Biochemist: The target is a TetR family transcriptional regulator from Bacillales: MYIVRDNFPVQSFASSMSSASKGAPSFHNKFIAFLIEEFKDEMDKVKNKGLSEDVIVKFAANAYVGVLVSWLKEGMPSSPDIMAKELGILLERIV

The starting nanobody is: QVQLVESGGGLVQPGRSLRLSCAASGYDLSTGIAAWYRQAPGKQRELVASIFFDGVTNYADSVKGRFTISRDNGKNTVYLQMNSLKPEDTAVYYCNVGVFSYWGQGTQVTVSS

Structure prediction before any mutation:
């Protein structure tokens, strides 16, 4: 199974963070919670045997959002398509 | 198993409207994310509109003000209302859900005189 590296979650995150000055931290935390649930459904149990599911999905979700926040702060130095592709590869390796 | 059934495509004259539907099973749209993409012949697939778990929507510049994405959680269905259609909107339209990206088979929209 491969993770499709589409950019709409990345574009939507960028739009929400840039337009929601008051709500950006709330959206940030809600997005992490959403990703945790998505990653639980797709977790590769064979690859991650011996590790806590809770730790793995929290690690992946926080890293995903952390990379996006850093990318936004840097002025989006790569396109959303490139960012989504790279995040998809990382998710495929972790989850 | 995630399954997406798209409908609502067709042939219409410029200036007219269509509403696309994507009925999902195996994925809960009330807590999920969804998008519409389109692909015209000889072009790469492009994001048209998206709706996030909190109801926030985003649109491609080429469709802003003309297209509206929405969802009906009771029917587990996402919609694309397409108004003021132009020949440039001619494409196969695809529904996509989730971070891990599940696709429908697409529905053809043709805008021609």
């Amino acid at each position: 199974m491969y993770i499709v590296r589409d950019n709409f979650p990345v574009q939507s995150f960028a739009s929400s963070m840039s337009s929601a000055s008051k709500g950006a931290p709330s959206f940030h935390n809600k997005f992490i919670a959403f990703l945790i649930e998505e990653f639980k459904d797709e977790m590769d149990k064979v690859k991650n045997k011996g590790l806590s599911e809770d730790v793995i999905v929290k690690f992946a979700a926080n890293a995903y959002v952390g990379v996006l926040v850093s990318w936004l702060k840097e002025g989006m130095p790569s396109s959303p398509d490139i960012m989504a592709k790279e995040l998809g590869i990382l998710l495929e390796r972790i989850v | 198993q995630v399954q997406l059934v798209e409908s609502g495509g067709g042939l219409v004259q410029p200036g007219r409207s269509l509403r696309l539907s994507c009925a999902a099973s195996g994925y809960d749209l009330s807590t999920g994310i969804a998008a519409w993409y389109r692909q015209a012949p000889g072009k790469q697939r492009e994001l048209v509109a998206s709706i996030f778990f909190d109801g926030v929507t985003n649109y491609a510049d080429s469709v802003k003000g003309r297209f509206t994405i929405s969802r009906d959680n009771g029917k587990n269905t996402v919609y694309l209302q397409m108004n003021s259609l132009k020949p440039e909107d001619t494409a196969v339209y695809y529904c996509n859900v989730g971070v891990f990206s599940y696709w429908g088979q697409g529905t053809q929209v043709t805008v021609s005189s």

Where do they meet?

Structural biologist: On a largely helical, phenylalanine-rich surface with polar edges. Numbering each chain sequentially, binder Ile33, Ala35 and Tyr37 surround target Phe8, while binder Phe52 and Phe53 together cover target Phe27, Phe31 and Phe34. CDR3 reaches target Asp6, Glu38 and Glu42. All structures and binding effects here are computed and would need experimental confirmation.

Biochemist: Call the best design so far the baseline. In the first trial, should Y27F/G32I/G98R keep, gain or lose binding?

Structural biologist: It is likely to lose a great deal. In CDR1, Phe27 lacks the hydroxyl with which Tyr27 can hydrogen-bond to target Glu38, and bulky residues replace two glycines that graze the target. No reliable pose emerges, so the new contacts are unknown.

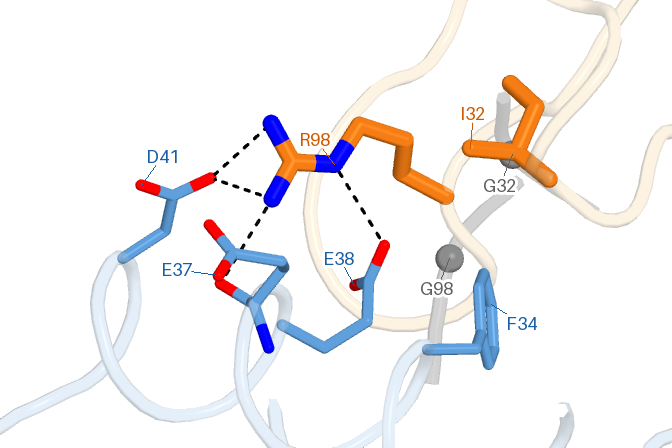
G98R and G32I near target Phe34, Glu38 and Asp41, with old side chains gray, new ones orange and target residues blue. Dashes in these pictures mark polar contacts in a single prediction; the discussion ignores those that don't recur across predictions.

Biochemist: What would you expect L29I/F53P/V56D to do to binding?

Structural biologist: Probably weaken it severely, with no dependable placement. Proline removes the CDR2 ring lying against target Phe27, Lys30, Phe31 and Phe34. That seems the likeliest cause, since binder Leu29 and Val56 make little or no contact.

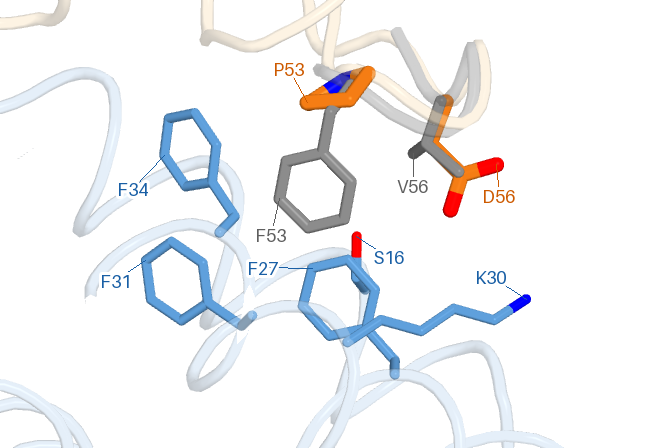
F53P and V56D, overlaid on the baseline pose, beside target Ser16, Phe27, Phe31 and Phe34.

Biochemist: Characterise the outcome of I33L/D54V/G98A.

Structural biologist: Greatly impaired binding is predicted. In the baseline, binder Ile33 fits against target Phe8, Pro9 and Phe34, and binder Asp54 against target Phe27. The variant's pose is too uncertain to show which replacement hurts.

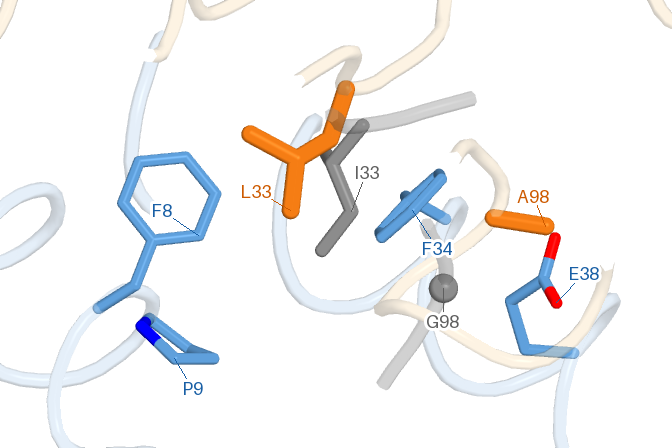
I33L and G98A among target Phe8, Pro9, Phe34 and Glu38.

Biochemist: Does G32F/F52K/N58R lose affinity?

Structural biologist: Yes, predicted affinity falls sharply, and the complex is unresolved. Lys52 would put a charge where a CDR2 ring meets target Phe27 and Phe31, and Arg58 may forfeit the asparagine's hydrogen bonds to target Ser12 and Ser15.

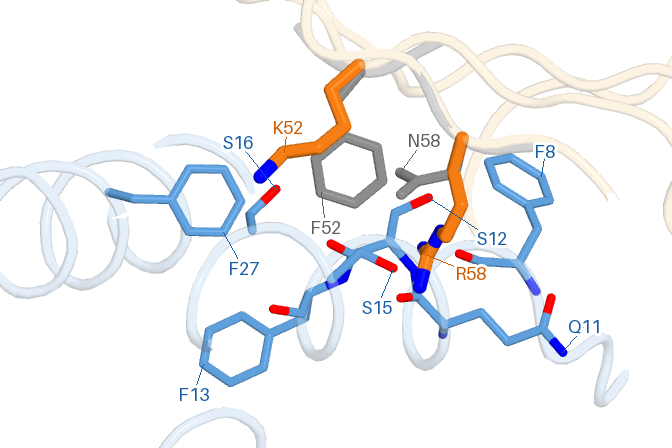
F52K and N58R, superimposed on the baseline pose, near target Ser12, Ser15 and Phe27.

Biochemist: Does G32R/F53H/S101G reduce binding?

Structural biologist: Yes, heavily in the prediction, leaving no trustworthy pose. His53 offers the target's phenylalanines a smaller, more polar ring, and Gly101 in CDR3 lacks the hydroxyl for bonding to target Asp6. Any of the three could contribute.

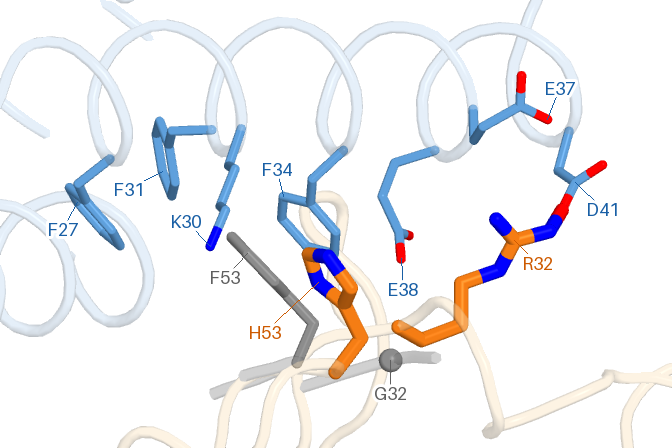
F53H and G32R beside target Phe27, Phe31, Phe34 and Glu38.

Biochemist: Is S50R/F52Y/Y102K stronger or weaker than the baseline?

Structural biologist: Weaker, as modelled. Binder Arg50 and Tyr52 hydrogen-bond to the backbone of target Asp6 and Asn7, and Lys102 exchanges a hydrogen bond to target Glu42 for a salt bridge. But the pose shifts, and binder positions 33, 35 and 50 lose their packing against target Phe8. The polar gains apparently cannot compensate.

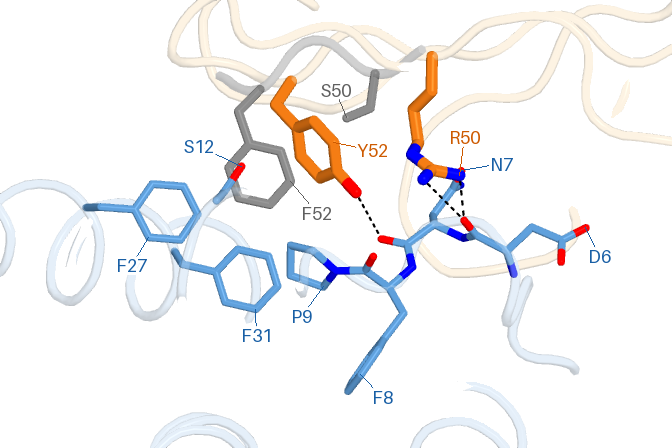
F52Y and S50R with target Asp6, Asn7, Phe8 and Pro9.

Biochemist: Is F52L/V56D/N96L expected to keep, gain or lose binding?

Structural biologist: It is likely to gain, and all three carry forward. Where Val56 in CDR2 only brushes target Ser16, Asp56 hydrogen-bonds to it and forms a salt bridge with target Lys22. Leu96 in CDR3 retains target Phe8 and adds Asp6. The smaller Leu52 keeps target Ser12 and Phe27 but gives up Pro9 and Phe31, and binder Asp54 leaves target Phe27. The charge pairing plausibly helps, though it is not tested alone.

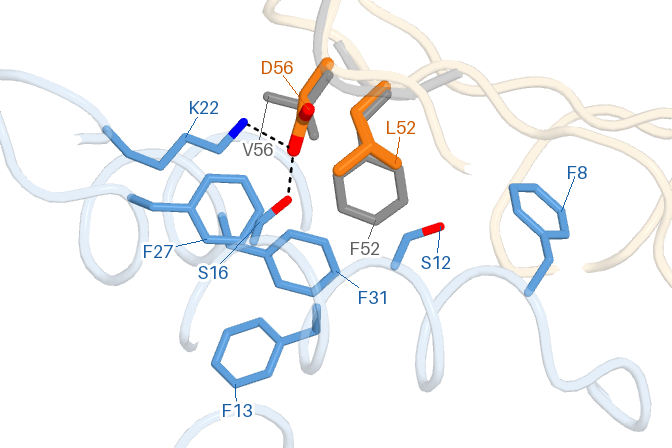
F52L and V56D with target Ser12, Ser16, Lys22 and Phe27.

Biochemist: What should L52F/S101T/Y102W do to binding strength?

Structural biologist: Probably weaken it. Phe52 regains broad aromatic packing and Thr101 bonds to target Asp6 and the Val4 backbone, but Trp102 loses the tyrosine's hydrogen bond to target Glu42. More packing need not mean a better design.

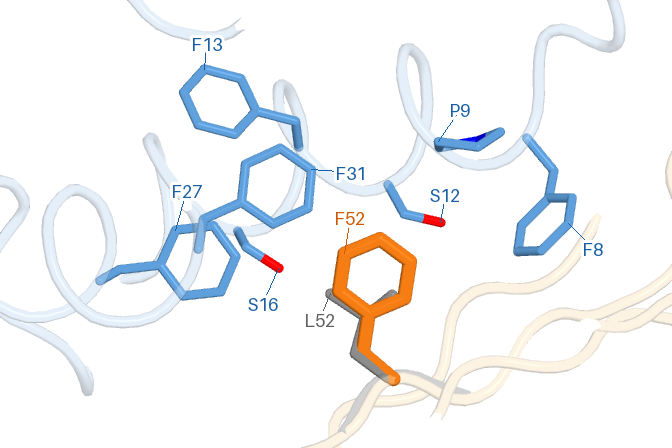
L52F among target Phe8, Pro9, Phe27 and Phe31.

Biochemist: How would you characterise T31S/L52F/F53Y?

Structural biologist: Impaired binding is expected. Ser31, like threonine, only skims target Phe34. Both CDR2 replacements lose target Phe27, and Tyr53 also loses target Lys30, which may outweigh the packing gained elsewhere.

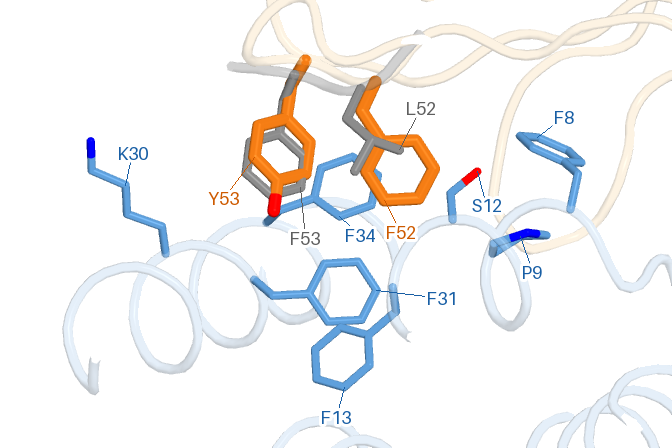
F53Y and L52F beside target Phe8, Ser12, Phe31 and Phe34.

Biochemist: Does the G32F/L52D/G98L variant lose affinity?

Structural biologist: Yes, the computed loss is large, with no credible pose. Asp52 would bring a carboxylate to where leucine meets target Phe27, probably at a cost in shedding water. The two enlarged glycine positions may also disturb their loops.

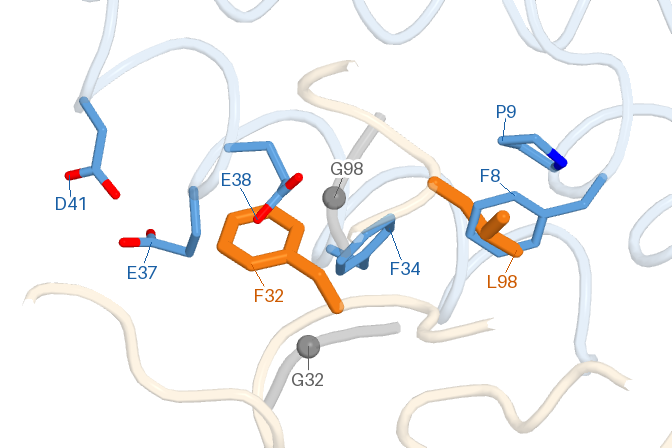
G98L and G32F, placed on the baseline pose, near target Phe8, Phe34 and Glu38.

Biochemist: Does T31S/A34S/F53Y reduce binding?

Structural biologist: Yes, a steep reduction is predicted. Tyr53 exchanges target Phe27 and Lys30 for Phe13, while binder Ser34 and Leu47 lose touch with target Phe8. The added hydroxyl on the ring may suit this greasy patch poorly, but these modest changes hardly explain so large a drop.

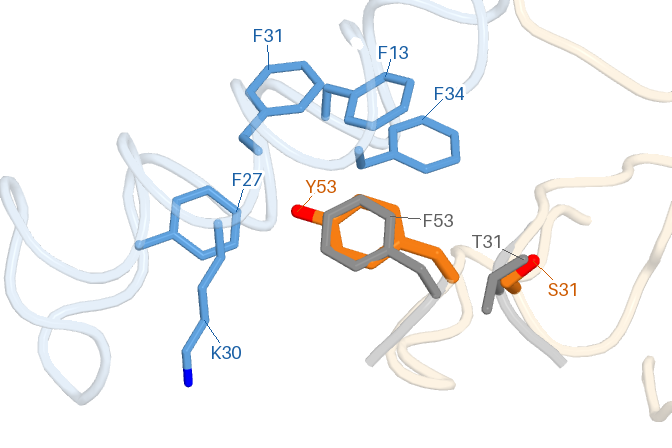
F53Y and T31S with target Phe13, Phe27, Phe31 and Phe34.

Biochemist: Is G32L/I33D/S50L a stronger or weaker binder than the baseline?

Structural biologist: Far weaker by prediction, and it cannot be placed reliably. Asp33 would put charge against target Phe8 and Phe34, and Leu50 cannot reproduce the serine's hydrogen bond to target Ser12.

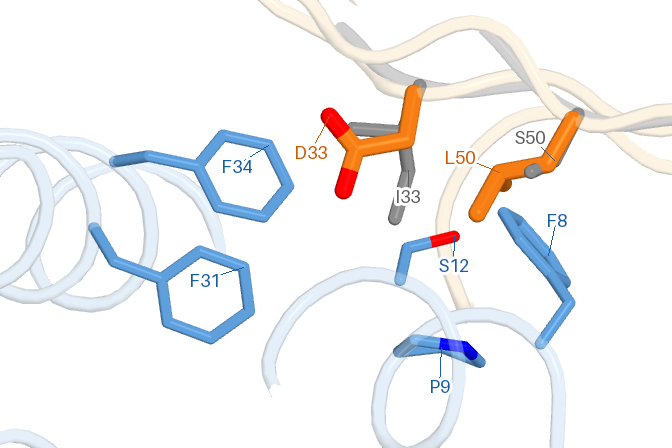
I33D and S50L, overlaid on the baseline pose, among target Phe8, Ser12 and Phe34.

Biochemist: Should T31S/F53S/S101G keep, gain or lose binding?

Structural biologist: It is likely to lose heavily. Without a settled pose I can only infer why: Ser53 seems too small and polar to cover the target's aromatic patch as phenylalanine does.

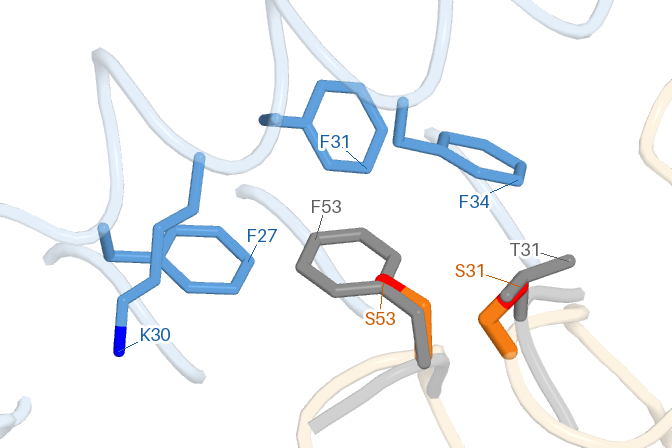
F53S and T31S, superimposed on the baseline pose, beside target Phe27, Phe31 and Phe34.

Biochemist: What do you expect G32R/I33Y/F53Y to do to binding?

Structural biologist: Probably weaken it greatly. Arg32 gains a salt bridge with target Glu38, and Tyr33 hydrogen-bonds to target Asp6. However, the binder shifts: its Tyr27 loses target Glu38, and positions 33 and 35 leave target Phe8. Attractive new contacts seem to come at the expense of the original fit.

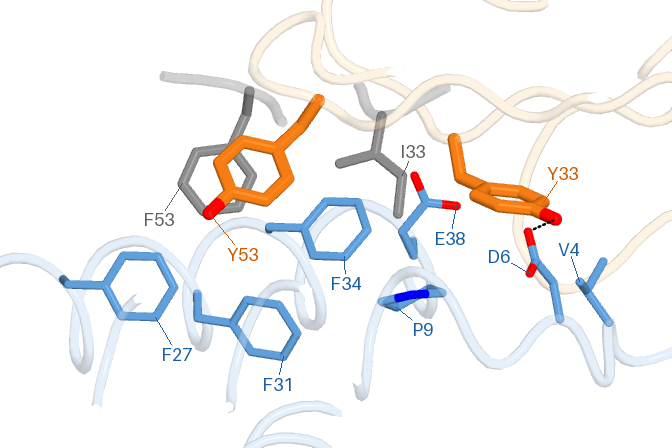
I33Y and F53Y with target Asp6, Pro9, Phe31, Phe34 and Glu38.

Biochemist: Characterise the binding of A34I/F53W/S101I.

Structural biologist: Severely impaired, as computed, with no convincing arrangement. All three add bulk, and tryptophan may not fit where binder Phe53 sits. Ile101 also removes a hydroxyl beside target Asp6.

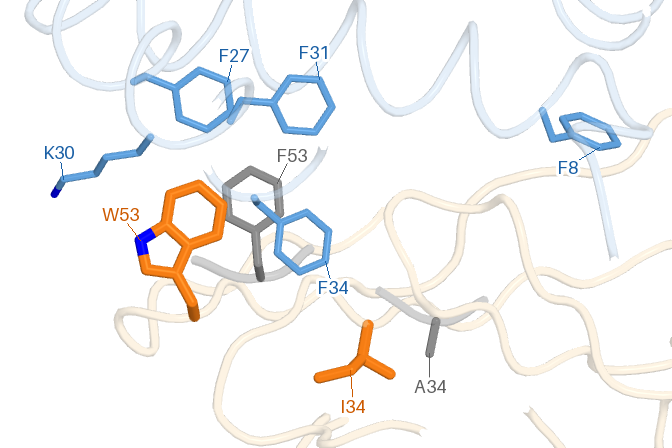
F53W and A34I near target Phe8, Phe27, Phe31 and Phe34.

Biochemist: Does G98K/F100M lose affinity?

Structural biologist: No, it gains predicted affinity and becomes the baseline. In CDR3, Gly98 scarcely reaches the target, whereas Lys98 forms a salt bridge with target Glu42. Flexible Met100 leaves target Phe39, keeps Glu42 and reaches Arg5, Leu91 and Glu92. In the framework, Arg45 pairs with target Asp6, while Tyr37 and Leu47 release target Phe8. Matching the acidic edge may help, but Arg98 belongs to an earlier losing trial, so positive charge is no guarantee.

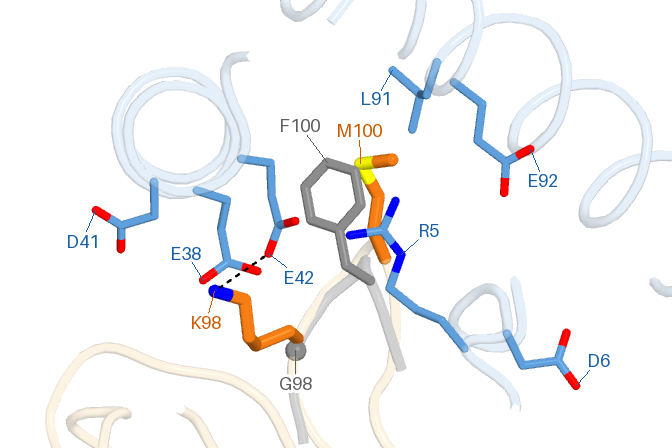
F100M and G98K with target Arg5, Glu42, Leu91 and Glu92.

Biochemist: Does T57I/N58G/S101G reduce binding?

Structural biologist: Yes, drastically in the model. Binder position 57 makes no steady contact either way, but Gly58 loses the hydrogen bond to target Ser15. Gly101 gives up the serine's contacts along target Asp6 to Phe8, and binder Arg45 loses its salt bridge.

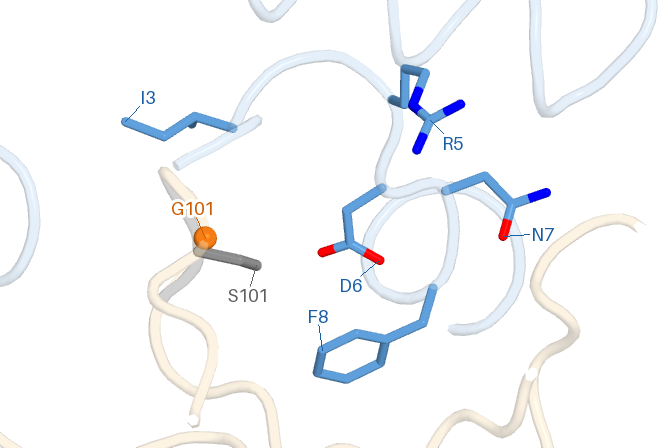
S101G beside target Ile3, Asp6, Asn7 and Phe8.

Biochemist: Is D28N/T57I/S101G stronger or weaker than the baseline?

Structural biologist: It is predicted to be stronger, and these replacements are kept. Binder Asn28 and Ile57 make no lasting contact and Gly101 only grazes the target, so any benefit looks indirect. Binder Tyr102 gains a hydrogen bond to target Glu42, and Asp56 and Lys98 settle against target Lys22 and Glu38. The previous trial shares T57I/S101G, which suggests that keeping Asn58 matters, though D28N could contribute.

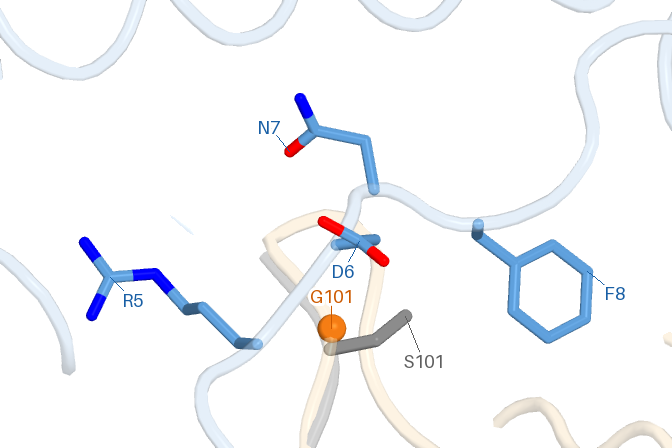
S101G with target Arg5, Asp6, Asn7 and Phe8.

Biochemist: Which design is best overall?

Structural biologist: The one carrying D28N/F52L/V56D/T57I/N96L/G98K/F100M/S101G, predicted to bind far better than the start, with a confidently modelled interface: QVQLVESGGGLVQPGRSLRLSCAASGYNLSTGIAAWYRQAPGKQRELVASILFDGDINYADSVKGRFTISRDNGKNTVYLQMNSLKPEDTAVYYCLVKVMGYWGQGTQVTVSS

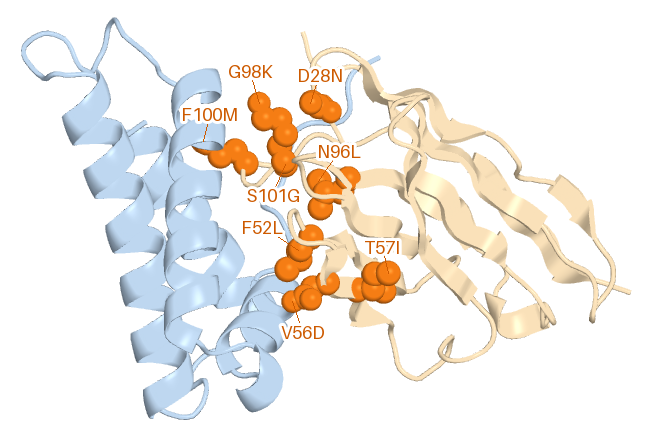
The whole final complex, target pale blue and binder pale orange, with side chains that differ from the start as orange spheres.

Biochemist: What does this target want from a binder?

Structural biologist: The predictions favor a closely fitted hydrophobic centre. Binder Ile33, Ala35, Leu52 and Leu96 enclose target Phe8. Binder Phe53 covers target Phe27, Phe31 and Phe34, Val99 nestles against target Leu35, Phe39 and Tyr64, and Met100 reaches target Leu91.

Around that centre they favor matched polar partners: binder Asp56 for target Lys22 and Ser16, Lys98 and Tyr102 for target Glu42, Tyr27 for target Glu38, and Ser50 and Asn58 for target Ser12 and Ser15.

They disfavor every variant that replaces binder Phe53, Ile33, Ser50 or Asn58, enlarges Gly32 or puts charge at position 52. Those replacements all come in combinations, so individual blame is an inference. They also argue against gaining polar contacts by shifting the binder off its hydrophobic seat.